Designing a minibinder against a Spirochaetales Dps family protein

The chemical problem at this site was to cover exposed greasy side chains on the target's helices while accommodating the acids and lysines scattered around them. The target was a ferritin-like Dps family protein from Spirochaetales, and the binder was a helical miniprotein of 87 residues.

Target: MVSIEKRLAKHVSDLAVLFIKLHDYHWHVRGPQFKVLHELTEALYDGVNEQYDAIAERLVQLGGKAPASAAVYARESSISEAGAAFYTADDILSGVIKDFEYLLGEYKVTRKLAADIDDAATDTLFADYIKDLEKQIWMLKAMKA

Starting binder: MSRRERWLRRVEEASPEDLDYLMLRMFLEVFVRSSSSSSSNASPEEEERERRKDRQAVELFLQFRRAGTDSAEQRAIMRRFVAVHLS

All structures and binding outcomes here came from computer prediction, with nothing measured at the bench. Initially, the binder's second helix laid Leu24, Phe27, Leu28 and Phe31 across a patch including the target's Val36, Leu40, Met139 and Met143. Its third helix ran along the target's Lys135, Trp138 and Ala142. Each trial altered the incumbent, meaning the best binder so far, and was compared with it.

Trial 1. The variant with phenylalanine 61 to tyrosine and arginine 65 to lysine was predicted to bind about as well as the incumbent, which stayed. In the third helix, Tyr61 kept the ring's contacts with target Ala142 and Met143. Lys65 gave up a hydrogen bond to the target's Met143 backbone and rested against its Ala145, so another long, positive side chain seemed acceptable there.

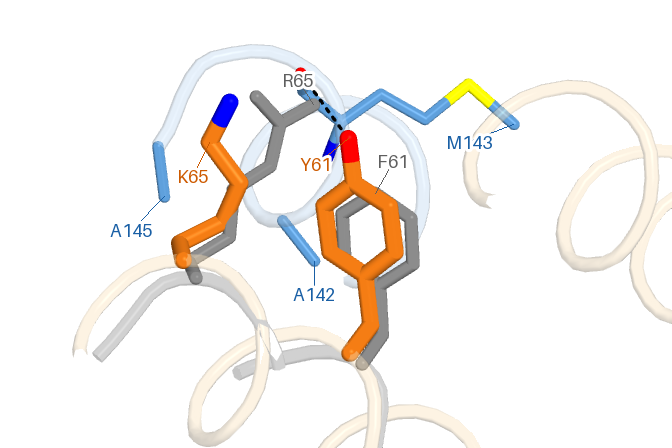
Phenylalanine 61 to tyrosine and arginine 65 to lysine beside Ala142, Met143 and Ala145, with old side chains gray, new ones orange and target residues blue. Each close-up shows one of several predicted models, with close polar atoms joined by dashes; the description keeps to bonds found in a majority of the models.

Trial 2. Together, arginine 25 to lysine, serine 34 to glutamate and aspartate 54 to asparagine were a setback for predicted binding. Lys25 lost the arginine's contact with target Val36 and its salt bridge to Glu39. Asn54 touched target Lys135 and Trp138 but could form no salt bridge, while Glu34 only grazed that lysine. The lost charge pairs may have contributed.

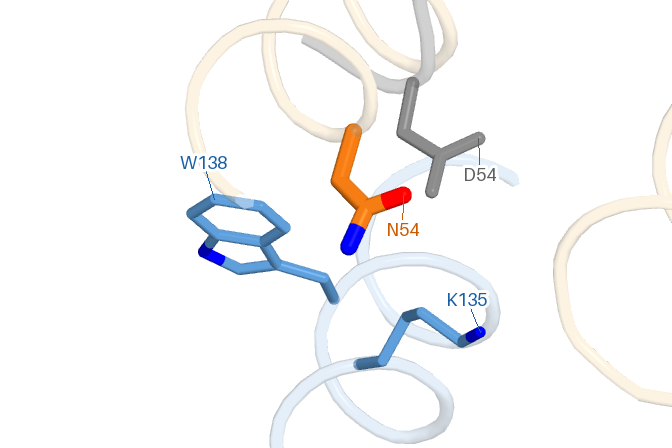
Aspartate 54 to asparagine, with target Lys135 and Trp138.

Trial 3. With serine 34 to glutamate and arginine 65 to alanine, modelled target engagement fell sharply. No reliable pose emerged. Ser34 had hardly touched the target, whereas Arg65 had bonded to its Met143 backbone, beyond an alanine's reach. That made position 65 a plausible but unproven culprit.

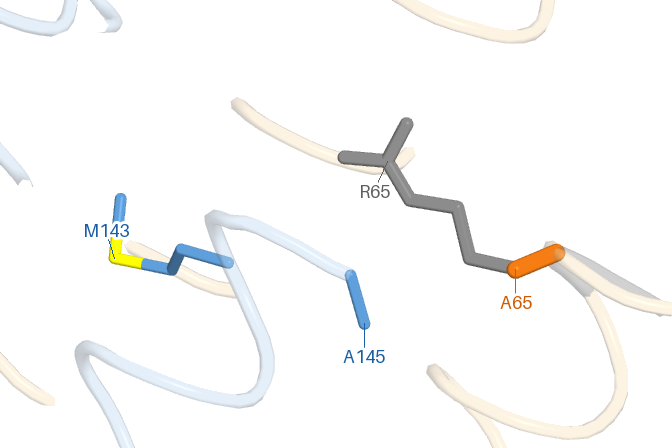
Arginine 65 to alanine, overlaid on the earlier pose, with target Met143 and Ala145.

Trial 4. The variant with tyrosine 21 to phenylalanine, leucine 28 to tyrosine and arginine 65 to serine badly underperformed the incumbent in predicted binding. Its placement was uncertain. Tyr21 and Leu28 had both leaned on target Val36, with Leu28 also meeting Glu39 and Leu40. A ring at 28 might have crowded that patch, but shortening residue 65 was an equally possible cause.

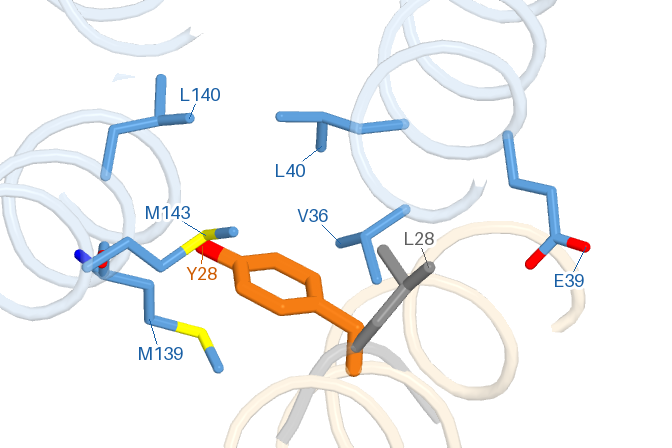
Leucine 28 to tyrosine, overlaid on the earlier pose, with target Val36, Glu39, Leu40, Met139, Leu140 and Met143.

Trial 5. Tyrosine 21 to histidine with phenylalanine 27 to aspartate was expected to bind far worse. The binder found no dependable position. Phe27 had covered target Met139, Ala142 and Met143, where burying a carboxylate would probably be costly, although the histidine's share was unknown.

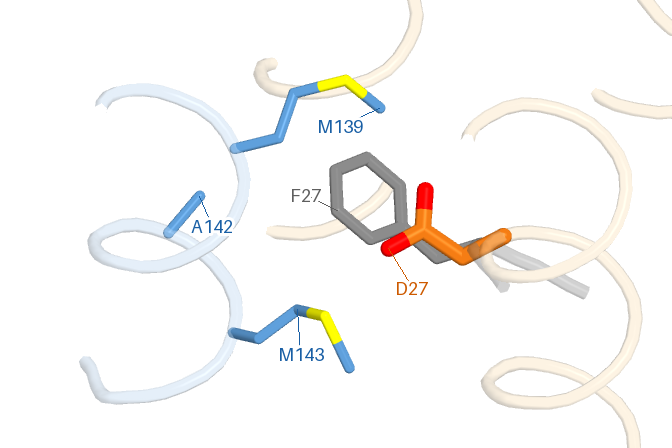
Phenylalanine 27 to aspartate, with target Met139, Ala142 and Met143.

Trial 6. Arginine 51 to aspartate increased predicted affinity, and the variant became the incumbent. Arg51, in the third helix, had made no lasting target contact, whereas Asp51 formed a salt bridge with target Lys135. This lone change apparently paid off by replacing a positive charge with a negative one beside the target's lysines.

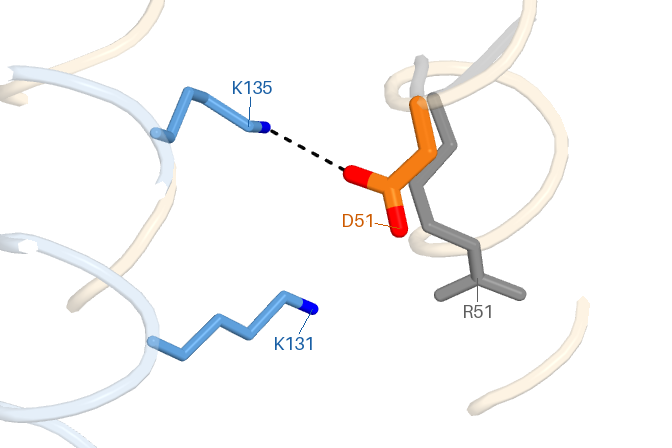
Arginine 51 to aspartate, with target Lys131 and Lys135.

Trial 7. The variant with serine 38 to glutamine and leucine 62 to phenylalanine was predicted to bind less avidly than the incumbent. In the loop after the second helix, Gln38 lost the serine's hydrogen bond to target Asp132. Phe62 touched target Ala142 just as leucine had, so its extra bulk earned no new partner.

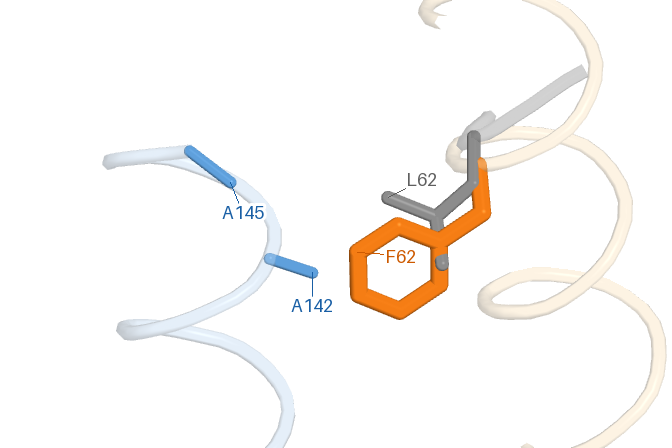
Leucine 62 to phenylalanine, with target Ala142 and Ala145.

Trial 8. Leucine 28 to valine, serine 38 to proline and serine 40 to alanine improved modelled binding, and all were carried forward. Val28 kept target Val36 and Leu40 and added Met143, while binder Val32 picked up target Ala43. Neither new loop residue held a steady contact, so Ser38's hydrogen bond was evidently dispensable. A closer helix fit or a stiffer loop could have explained the gain.

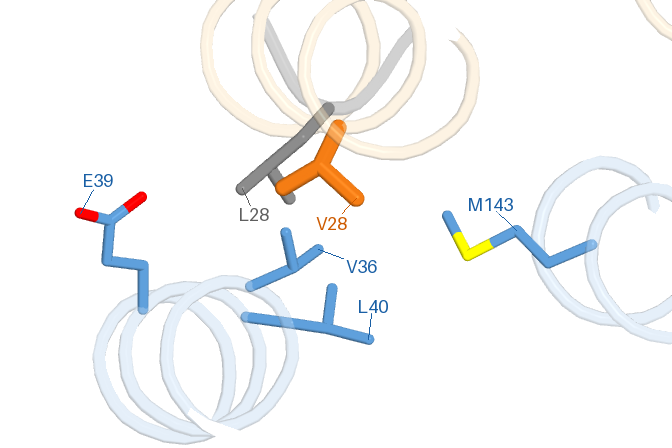
Leucine 28 to valine, with target Val36, Glu39, Leu40 and Met143.

Trial 9. After tyrosine 21 to phenylalanine, serine 37 to glutamine and aspartate 54 to asparagine, computed engagement was comparable, and the incumbent stayed. Phe21 traded target Val36 for Pro32 while keeping Gln33, and Gln37 merely brushed target Lys135. Binder positions 51 and 54 both lost their salt bridges to that lysine. New hydrogen bonds from binder Ser34 and Ser39, to target Lys135 and Asp132 respectively, perhaps compensated.

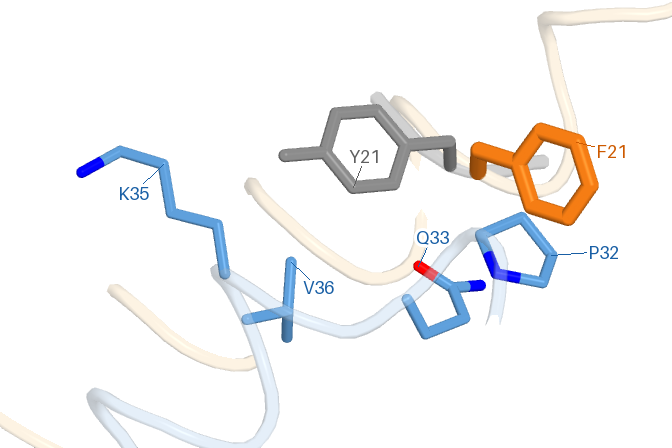
Tyrosine 21 to phenylalanine, with target Pro32, Gln33, Lys35 and Val36.

Trial 10. The arginine 65 to leucine variant fell far short of the incumbent in predicted binding. It had no trustworthy pose. Arg65 had bonded to the target's Met143 backbone and lain against Ala145, and here its replacement was the only change. Since lysine had been tolerated without that bond, reach and positive charge seemed the likelier requirements.

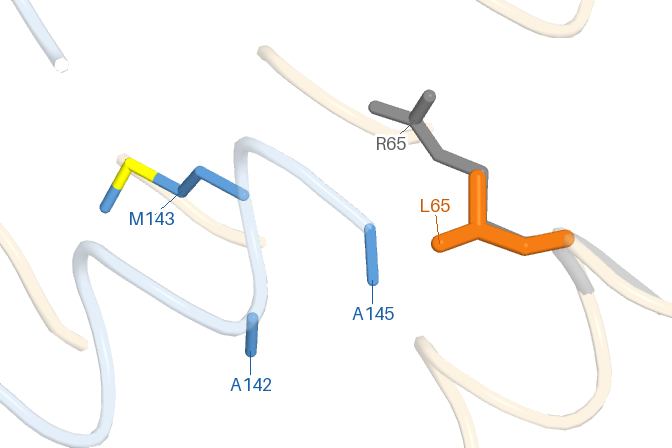
Arginine 65 to leucine, overlaid on the earlier pose, with target Ala142, Met143 and Ala145.

Trial 11. The variant with valine 32 to isoleucine, serine 35 to alanine and glutamate 47 to aspartate probably bound better, by the prediction, and took over as incumbent. Ile32 kept target Ala43 and, being larger, also reached Glu39. Ala35 surrendered a hydrogen bond to target Gln136, while Asp47 preserved the salt bridge to Lys131. Binder Ser39 gained hydrogen bonding to target Asp132, though binder Glu29 came near the like-charged Glu39. No single change could be credited.

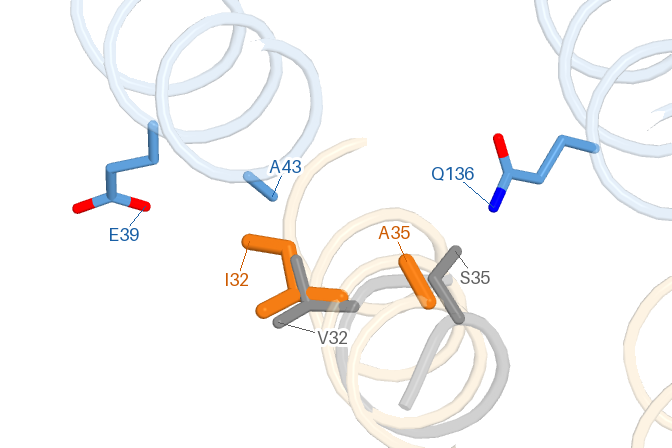
Valine 32 to isoleucine and serine 35 to alanine, with target Glu39, Ala43 and Gln136.

Trial 12. Glutamate 12 to alanine, arginine 25 to glutamate and arginine 65 to valine greatly decreased predicted affinity. The complex could not be modelled with confidence. Glu12 had sat off the interface, and Arg25 had touched target Val36 near the like-charged Lys35. Any benefit from reversing that charge was hidden, plausibly because valine at 65 shared leucine's shortcomings.

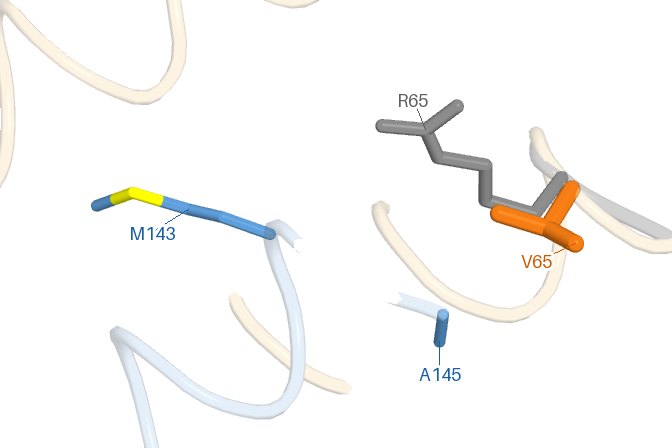
Arginine 65 to valine, overlaid on the earlier pose, with target Met143 and Ala145.

Trial 13. The variant with phenylalanine 27 to tyrosine and glutamate 50 to asparagine was predicted to bind more avidly, and became the incumbent. Tyr27 left target Ala142 but stayed on Met139 and Met143, adding a hydrogen bond to the Met139 backbone. Residue 50 only skimmed target Lys135 before and after. The new hydroxyl was the more obvious explanation, although it was not tested alone and neighbouring contacts also shifted.

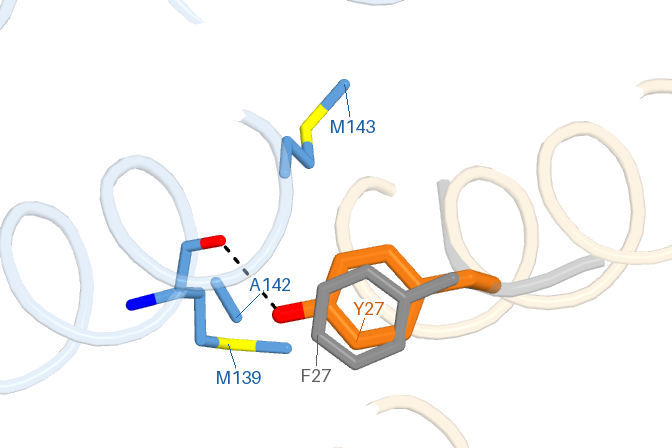
Phenylalanine 27 to tyrosine, with target Met139, Ala142 and Met143.

Trial 14. Isoleucine 32 to leucine with aspartate 51 to glutamate was a large setback for modelled binding. Leu32 kept target Glu39 but lost Leu40 and Ala43. Glu51 paired with target Lys131, where aspartate had also engaged Lys135. Both changes preserved chemical character, suggesting that branching or length mattered at one or both positions.

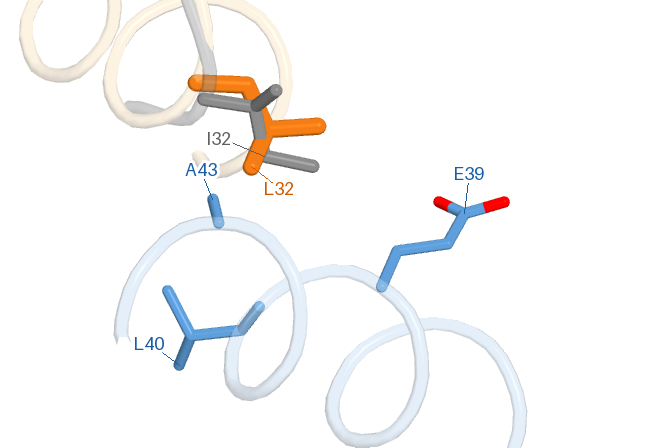
Isoleucine 32 to leucine, with target Glu39, Leu40 and Ala43.

Trial 15. With tyrosine 27 to valine and leucine 62 to phenylalanine, predicted engagement was greatly reduced. No convincing pose remained. Valine offered neither the ring that had covered the target's methionines nor the hydroxyl that had bonded to its backbone. Phe62, replacing a leucine that had rested on target Ala142, may have added to the damage.

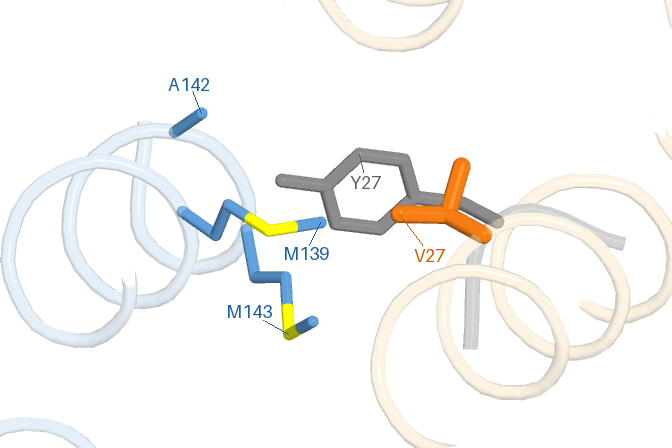
Tyrosine 27 to valine, with target Met139, Ala142 and Met143.

Trial 16. The variant with serine 71 to alanine and serine 87 to arginine paralleled the incumbent in computed binding and was not kept. These positions, in the fourth helix and at the chain's end, had no steady target contact in either form, which presumably explained the indifference.

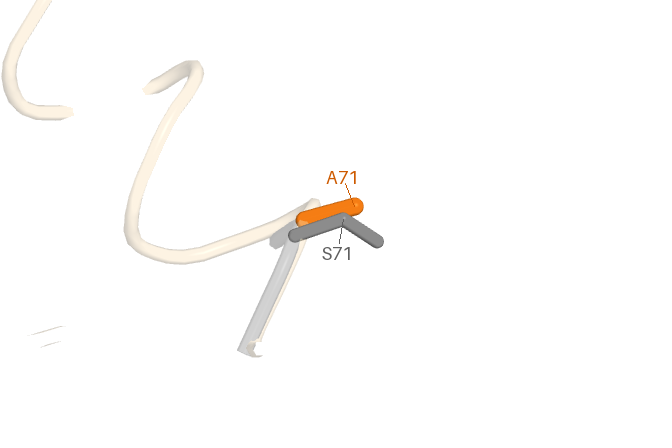
Serine 71 to alanine, with no target residue near enough to draw.

Trial 17. Arginine 25 to lysine, isoleucine 32 to valine and aspartate 47 to histidine gave a variant expected to bind worse. Lys25 still touched target Val36, but Val32 retained only target Ala43. His47 lost the salt bridge to target Lys131, as did the unchanged Asp51. Thinner packing and weaker charge pairing were both plausible causes.

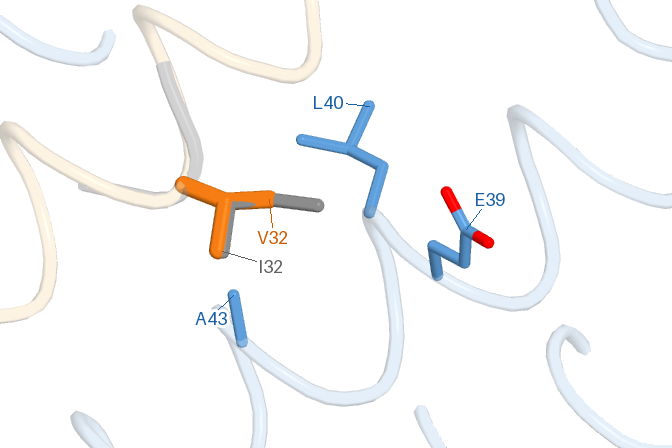
Isoleucine 32 to valine, with target Glu39, Leu40 and Ala43.

The best design overall was that of trial 13, which also carried the changes from trials 6, 8 and 11. It had a confidently modelled interface and was predicted to bind far better than the starting binder.

Final binder: MSRRERWLRRVEEASPEDLDYLMLRMYVEVFIRSASSPSANASPEEDERNDRKDRQAVELFLQFRRAGTDSAEQRAIMRRFVAVHLS

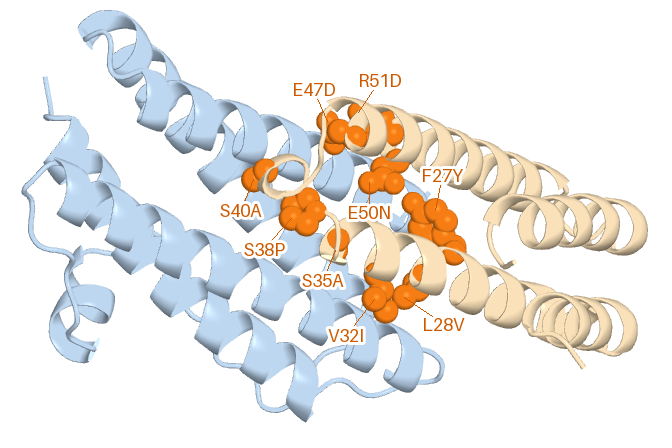
The whole final complex, with the target pale blue, the binder pale orange and side chains that differ from the start as orange spheres.

For the target's greasy patch, the predictions favored a nonpolar face on the second helix: Leu24, Val28 and Phe31 over target Val36, Leu40, Met139 and Met143, with Ile32 reaching Ala43. They favored an aromatic ring at binder position 27, apparently best as a tyrosine able to bond to the target's backbone. On the third helix, they favored aspartates at 47, 51 and 54 facing target Lys131 and Lys135, with the clearest evidence at 51. Binder Val58, Phe61 and Leu62 covered target Trp138 and Ala142, and position 65 called for a long, positive side chain near the target's Met143 and Ala145.

The firmest things to avoid were leucine at 65 and arginine at 51. Combined changes also argued, less directly, against short side chains at 65, aspartate or valine at 27, tyrosine at 28, leucine at 32, glutamate at 51 and phenylalanine at 62.